The target is malate dehydrogenase from Cladosporiaceae, possibly a single domain of it: MAPLTSLVATLALLSSTAFALPPLQRSAAPVLPVNEVGPGFPPPPPGASPVFIALGVGTQNYTCNATSLTFGSNVALADLYDVTRFINANTKNSITNLYLAASTTPIKNPLQLQHIGKHYFTKTVSGNSPNFDFTESGKGFLQAKKVASVTAPADAWAGLKGQAYGAVDWLYLVDNGAGVSRQLGSVYRVETAGGKPPASCKAGEQAFVPYAAEYWFYR

The starting design is a 93-residue minibinder: MDDERELIRRMLDAIEELMPLFRKRYDKYKDKMPEDLRKEIEKLAEEVDFLVDNGTDNLKKLVRLYYKATRLPNEWVAEQKDSKYYRFFDEED

The two are predicted to dock like this:
């Protein structure tokens, strides 16, 4: 009967009311998925959280190396959207995959995410340098250099039909030391979809391969 | 999880907005498609609509089914037009 168990349950219910707040667990800091790709990909410092996480959607732009007849070098051109509040273990890949799929439609920003910056390359004395430009949103600027790369997980989406040559590598990039970066010191490119080039090409050929990725920014 | 529930809501709304674009283009060509292809596309589209109508938190499945449903007719129409650059959603009425 309920009366005797309700006295004990009343004390347990008072204790368990704080326990019944599952949204707080979901609002915990997102975890960079470094364990999915192996030990060669450096983790962030213990306890570090990203300043913010951006979705990148755009193209990897390749020019054929006329000697090797392969696409040798590339630059990225992408829009950057804030996804910080949405990224966790349950939502990973879904946003990148939706935006890559939607890139073939008139609806380019299907989740109405805040556009916060642009990703592009500029020529520097050390070669082509990637820029992550958040000037429009006041979130900083990072001119970077690659320090680590790993192959994307085998189950990464290889890309849109007709351009499904594979997902671009996951990258770790740090400030390149040119003195132009503001507020940001490093970035991880993870959860990549598409963007790899065809295996071979003709001299003078260019390829613009759609891709999407998460970019995790640190001070 | 207010943020995760908000994402789920936006995902469902996004697919719900995208499906009419797909169906408008699909309806133009469906009567010319082989029966087996048309049935596969319709089954996938019905699965997408079911997930949108009833709600789902399986966002990876939702996006995968949406893309598969829309990719199949695009591939077939592109082959009929002999055009590797044809884009199903770029076609005008």
């Amino acid at each position: 009967m309920a009366p005797l168990t309700s006295l004990v349950a009343t004390l347990a219910l008072l204790s368990s009311t704080a326990f019944a707040l599952p949204p707080l667990q979901r609002s915990a800091a997102p975890v960079l998925p470094v364990n999915e790709v192996g030990p060669g990909f450096p983790p962030p410092p213990p306890g570090a959280s990203p300043v913010f996480i951006a979705l990148g959607v755009g193209t990897q732009n390749y020019t054929c190396n006329a000697t090797s007849l392969t696409f040798g070098s590339n630059v990225a051109l992408a829009d950057l959207y804030d996804v910080t509040r949405f990224i966790n273990a349950n939502t990973k890949n879904s946003i990148t995959n939706l935006y890559l799929a939607a890139s073939t439609t008139p609806i380019k920003n299907p989740l109405q995410l805040q556009h916060i910056g642009k990703h592009y390359f500029t020529k520097t004395v050390s070669g082509n340098s990637p820029n992550f430009d958040f000037t429009e949103s006041g979130k900083g600027f990072l001119q970077a250099k690659k320090v680590a790369s790993v192959t994307a997980p085998a189950d990464a989406w290889a890309g849109l039909k007709g351009q499904a040559y594979g997902a671009v590598d996951w990258l770790y990039l740090v400030d390149n030391g040119a003195g132009v970066s503001r507020q940001l010191g490093s970035v991880y490119r993870v959860e990549t979809a598409g963007g790899k080039p065809p295996a071979s090409c003709k001299a003078g050929e260019q390829a613009f391969v759609p891709y999407a990725a998460e970019y995790w920014f640190y001070r | 999880m207010d943020d995760e529930r908000e994402l789920i809501r936006r995902m469902l709304d996004a697919i719900e907005e995208l499906m009419p674009l797909f169906r408008k283009r699909y309806d133009k060509y469906k009567d010319k498609m082989p029966e087996d292809l048309r049935k596969e596309i319709e089954k996938l589209a019905e699965e997408v609509d079911f997930l949108v109508d009833n709600g789902t938190d399986n966002l990876k499945k939702l996006v995968r089914l949406y893309y598969k449903a829309t990719r199949l007719p695009n591939e077939w129409v592109a082959e009929q037009k002999d055009s590797k650059y044809y884009r199903f959603f770029d076609e005008e009425d």

The site centres on a nonpolar patch formed by the target's helical F86, I95 and L98 and its loop residues I107, P110 and L111. Binder helix 1 lies across this patch, while helix 3 extends toward target W157 and K161. Every structure and binding effect described here comes from computation, not measurement. Each mutant is made from, and compared with, the best design so far, called the parent sequence.

## Mutant 1

We swap E to N at position 6, E to K at 17 and Y to F at 67. Binder E6 rests on target F86, E17 on target I107, and Y67 on target A101, W157 and L160. These swaps yield a binder predicted to grip far less firmly. It docks differently, and none of the new residues makes a lasting contact.

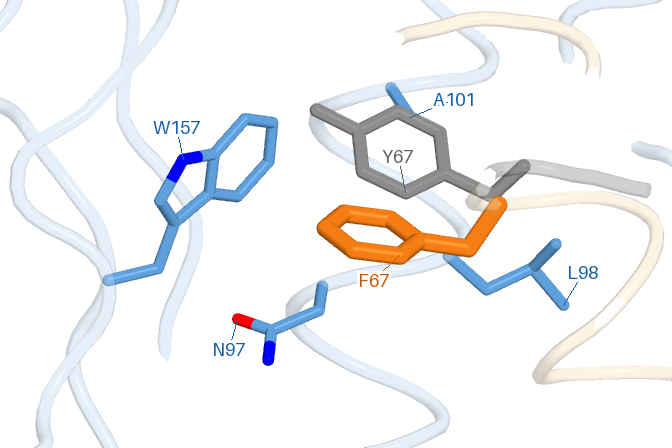
Y to F at 67, with the old side chain gray, the new one orange, and target N97, L98, A101 and W157 blue. In every panel, a dashed line is a polar contact in that particular model; some don't hold up in repeat predictions, and the text doesn't count them.

## Mutant 2

The swaps are L to F at position 7, M to F at 11 and V to T at 63. Together, the original residues cover target F86, I95, L98 and their neighbours. Following these changes, the complex shows severely impaired predicted binding. No reliable pose emerges; the rings may crowd the patch, or threonine may be too polar.

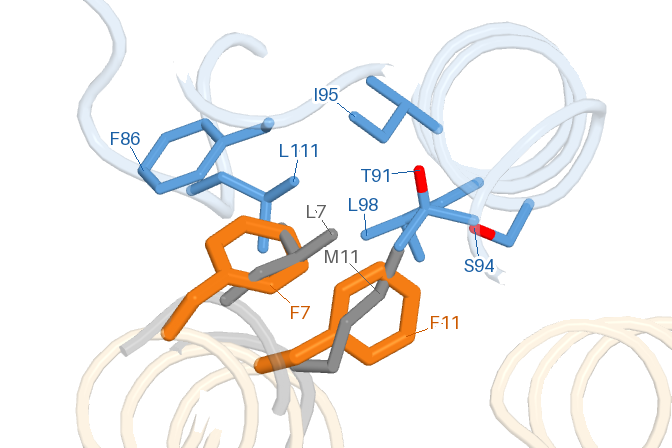
L to F at 7 and M to F at 11, overlaid on the parent pose near target F86, I95 and L98.

## Mutant 3

Here D to E at position 3 and E to K at 4 accompany Y to F at 67. Binder D3 forms a salt bridge with target R85, E4 hydrogen-bonds to target N90, and Y67 meets target W157. The prediction classes this set as strongly affinity-reducing. The binder reorients, placing E3 against target P106 and I107, and F67 on the central patch. Those polar contacts may help align helix 1.

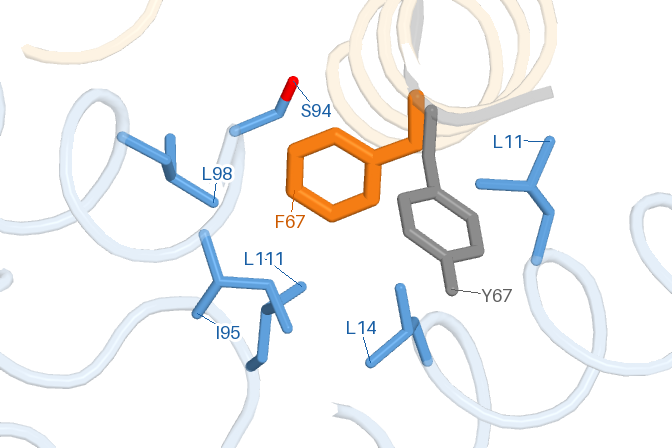
Y to F at 67, with target L11, I95, L98 and L111.

## Mutant 4

Consider E to M at position 6, R to Q at 10 and R to K at 87. Binder E6 touches target F86, R10 hydrogen-bonds to the backbone of target L111 and Q112, and R87 grazes target T104. If we introduce all three, we expect much looser binding. In a different pose, Q10 merely brushes target T104, and the other two find no stable partner. Losing the backbone bonds may contribute.

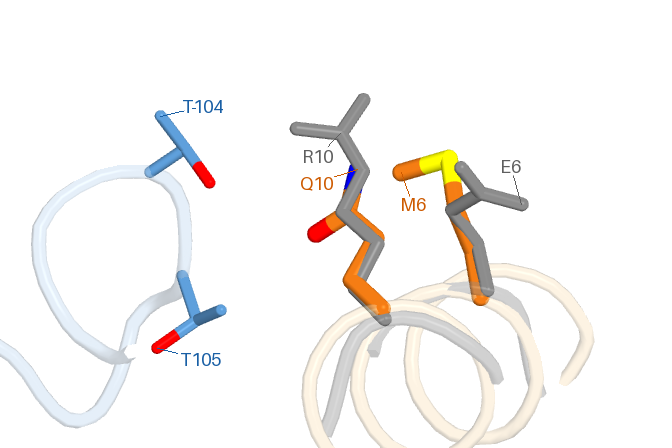
R to Q at 10 and E to M at 6, with target T104 and T105.

## Mutant 5

We combine E to H at position 4, E to Q at 6 and Y to F at 67, whose original partners include target N90, F86 and W157, respectively. The resulting binder has a far weaker modelled grip. It settles differently, with Q6 on target P106 and F67 on the central patch. The missing tyrosine hydroxyl could matter, but that swap has not been isolated.

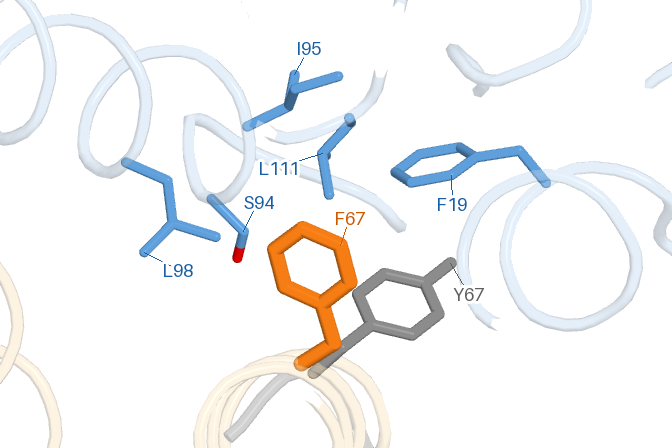
Y to F at 67, with target S94, I95, L98 and L111.

## Mutant 6

The swaps are R to W at position 10, A to Y at 14 and L to Y at 21. The original residues lie against target L111, P110 and I107, respectively. After these swaps, computed binding is greatly impaired. The binder cannot be placed with confidence, suggesting that this loop cannot accommodate all three rings.

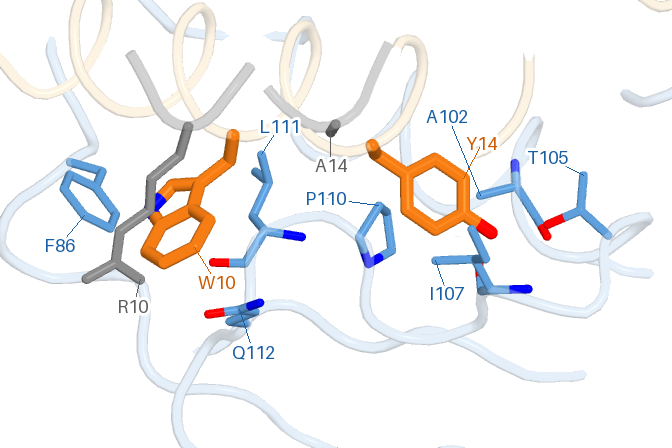
R to W at 10 and A to Y at 14, overlaid on the parent pose near target P110, L111 and Q112.

## Mutant 7

We swap R to Q at position 9, Y to M at 67 and T to S at 70. Only Y67 has steady contacts, with target A101, W157 and L160. The combination is predicted to be strongly affinity-reducing. M67 reaches target N97 and W157, but the binder shifts and its F89 leaves target T104 and T105. A flexible chain may brace helix 3 less well than a ring.

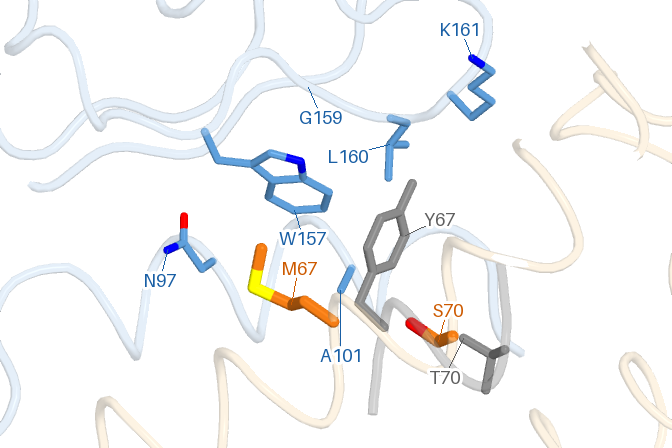
Y to M at 67 and T to S at 70, with target N97, A101 and W157.

## Mutant 8

The swaps are D to N at position 3, R to G at 10 and M to A at 11, replacing partners of target R85, Q112 and L98, respectively. Introducing them gives much looser predicted binding. No dependable pose is found, plausibly because a salt bridge, hydrogen bonds and nonpolar bulk disappear together.

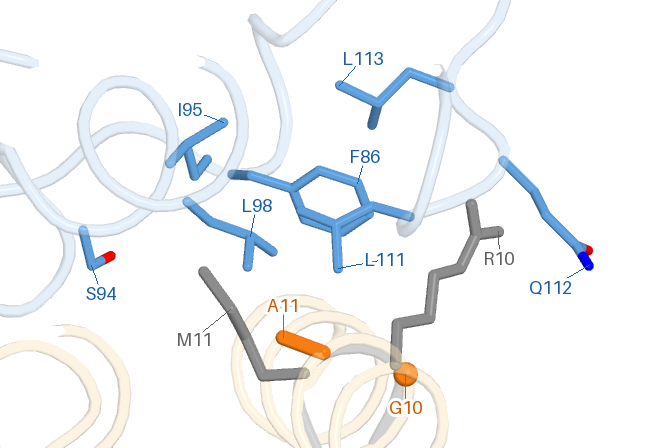
R to G at 10 and M to A at 11, overlaid on the parent pose near target L98, L111 and Q112.

## Mutant 9

E to D at position 4 shortens the side chain that hydrogen-bonds to target N90. This yields a binder expected to hold far less firmly. It docks differently, with D4 just grazing target K161. Since the charge is unchanged, the likely cause is aspartate's shorter reach or lower helix propensity.

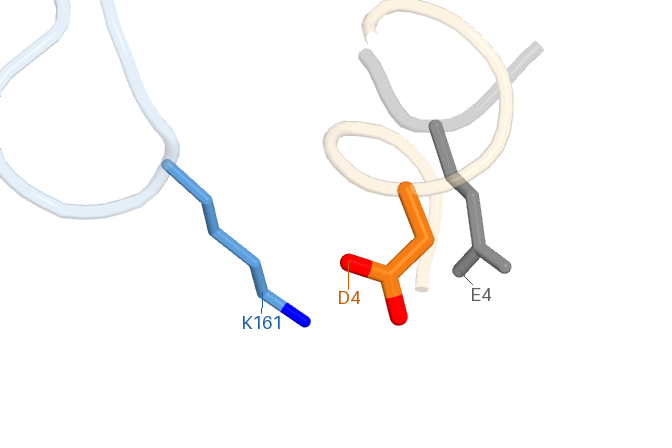
E to D at 4, with target K161.

## Mutant 10

R to L at position 10 replaces a residue that bonds to the backbone of target L111 and Q112 but sits near the like-charged target R85. Following the swap, modelled binding is sharply impaired. L10 rests on target F86, while binder E6 gains a salt bridge to target R85 and binder L21 meets target P106. The backbone bonds apparently outweigh these gains.

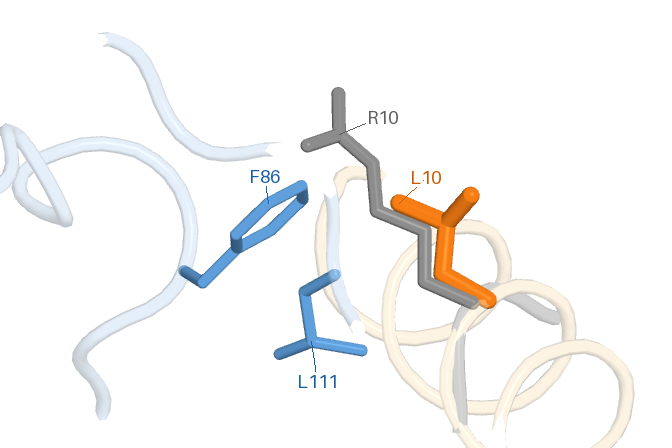
R to L at 10, with target F86 and L111.

## Mutant 11

M to R at position 11 changes a residue nestled among target S94, I95, L98 and L111. The computed effect is strongly affinity-reducing. No trustworthy pose results, probably because burying a charge in this largely nonpolar pocket is costly.

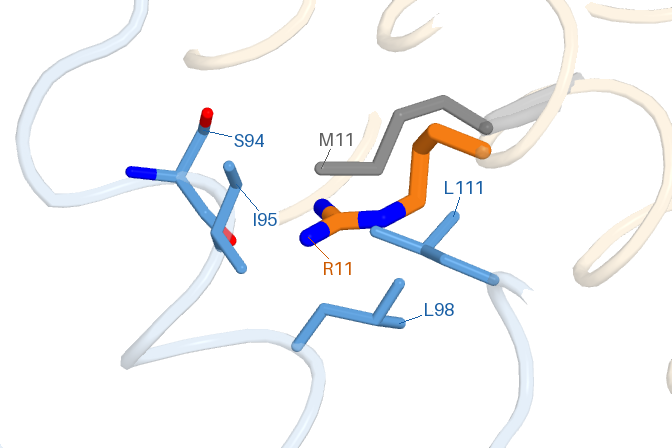
M to R at 11, overlaid on the parent pose among target S94, I95, L98 and L111.

## Mutant 12

R to Q at position 71 neutralizes a residue that only brushes target K161. If we introduce it, we see tighter predicted binding. The pose shifts, with Q71 against target W157 and binder Y66 on target L98. Removing a positive charge beside the lysine probably lets helix 3 seat better. This mutant becomes the parent sequence.

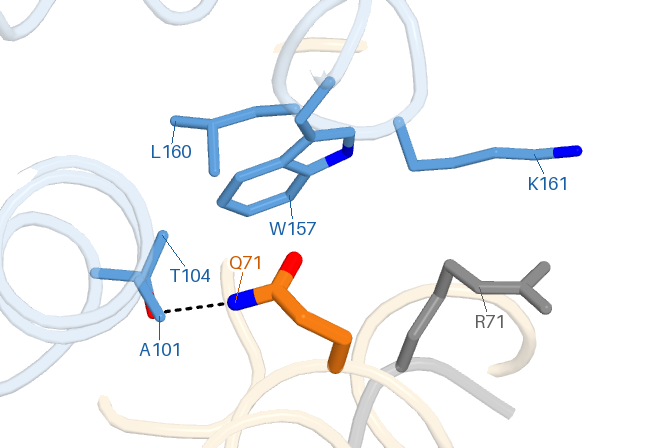
R to Q at 71, with target W157, L160 and K161.

## Mutant 13

We swap E to D at position 4, F to E at 50 and R to L at 87. Binder E4 now grazes target N90, F50 has no steady contact, and R87 touches target T104 and hydrogen-bonds to target Q163. This yields a much weaker predicted grip. In a different pose, L87 meets target N90 and K92, while D4 and E50 lack stable partners. Mutant 9 suggests that D4 could explain much of the loss.

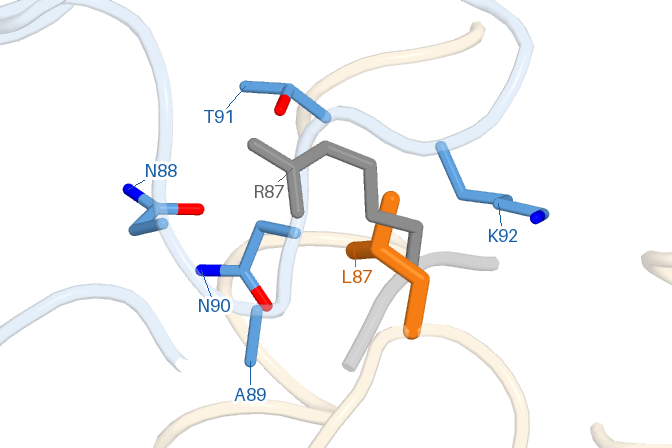
R to L at 87, with target N90, T91 and K92.

## Mutant 14

The swaps are Y to N at position 66 and E to A at both 75 and 79. Binder Y66 covers target L98, A101 and A102, and both glutamates engage target K161, E79 through a salt bridge. Following these swaps, predicted binding is impaired. The binder shifts, N66 hydrogen-bonds to the backbone of target S94, and neither alanine holds a contact. New contacts elsewhere seemingly cannot offset the losses, which include binder M11 leaving target L98.

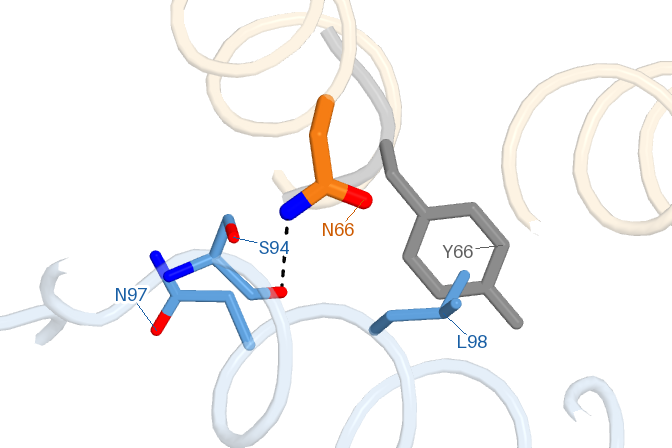
Y to N at 66, with target S94, N97 and L98.

## Mutant 15

L to E at position 18 alters a residue resting on target T105. The swap is modelled as affinity-reducing. E18 lies against target T105 and I107, where a carboxylate may be poorly solvated. Binder Q71 also leaves target W157, although binder E4 and Y67 gain contacts.

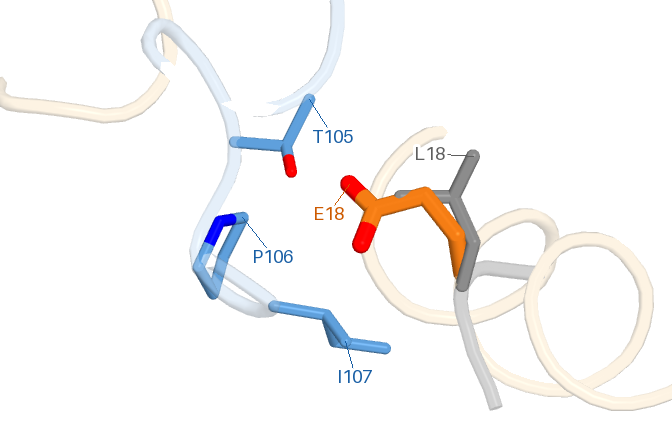
L to E at 18, with target T105, P106 and I107.

## Mutant 16

We swap R to E at position 5, D to N at 57 and F to Y at 88. None of the original residues steadily touches the target. With these swaps in place, we expect tighter binding. Y88 skims target K161 and G162, and binder K60 gains a salt bridge to target D155, while binder Y66 and R87 release target L98 and T104. The bridge may help, but the contacts single out no swap. All three are carried forward.

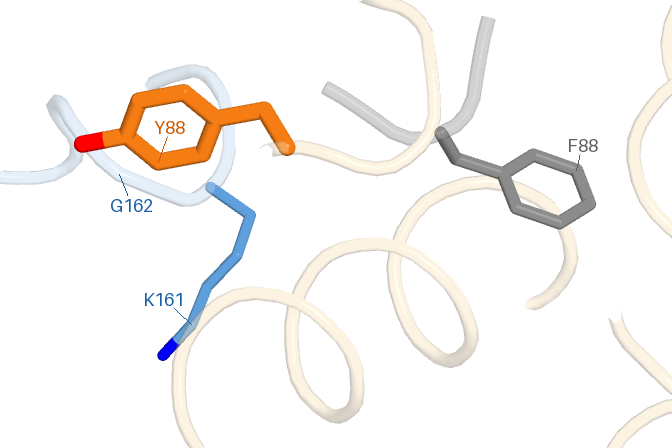
F to Y at 88, with target K161 and G162.

## What the target wants

The best design is mutant 16, predicted to bind far better than the start: MDDEEELIRRMLDAIEELMPLFRKRYDKYKDKMPEDLRKEIEKLAEEVDFLVDNGTNNLKKLVRLYYKATQLPNEWVAEQKDSKYYRYFDEED

It carries R to E at position 5, D to N at 57, R to Q at 71 and F to Y at 88.

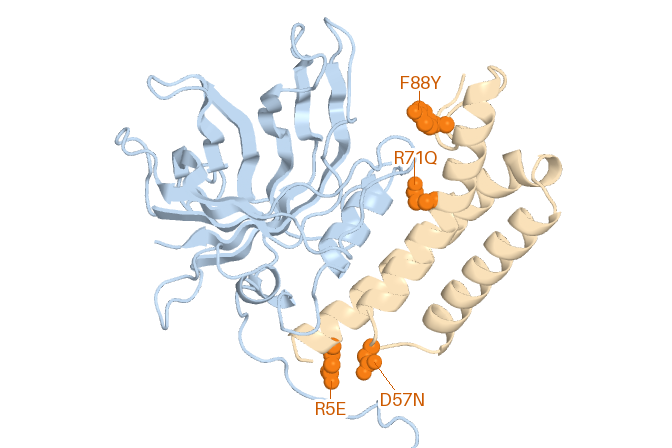
The final complex, with the target pale blue, the binder pale orange and the changed side chains as orange spheres.

On binder helix 1, the predictions favor nonaromatic, nonpolar side chains at 7, 11, 14, 18 and 21, covering the patch and its loop. They also favor keeping the polar anchors: glutamate at 4 for target N90, arginine at 10 for the backbone of target L111 and Q112, and, less certainly, aspartate at 3 for target R85.

On helix 3, they favor neutral glutamine at 71, which in the final model rests on target W157 and hydrogen-bonds to the backbone of target K161. Binder K60, V63, Y66, Y67 and E75 complete this face, though none is tested alone.

The predictions argue against arginine at 11 or 71, glutamate at 18, aspartate at 4, leucine at 10, and several added rings along helix 1.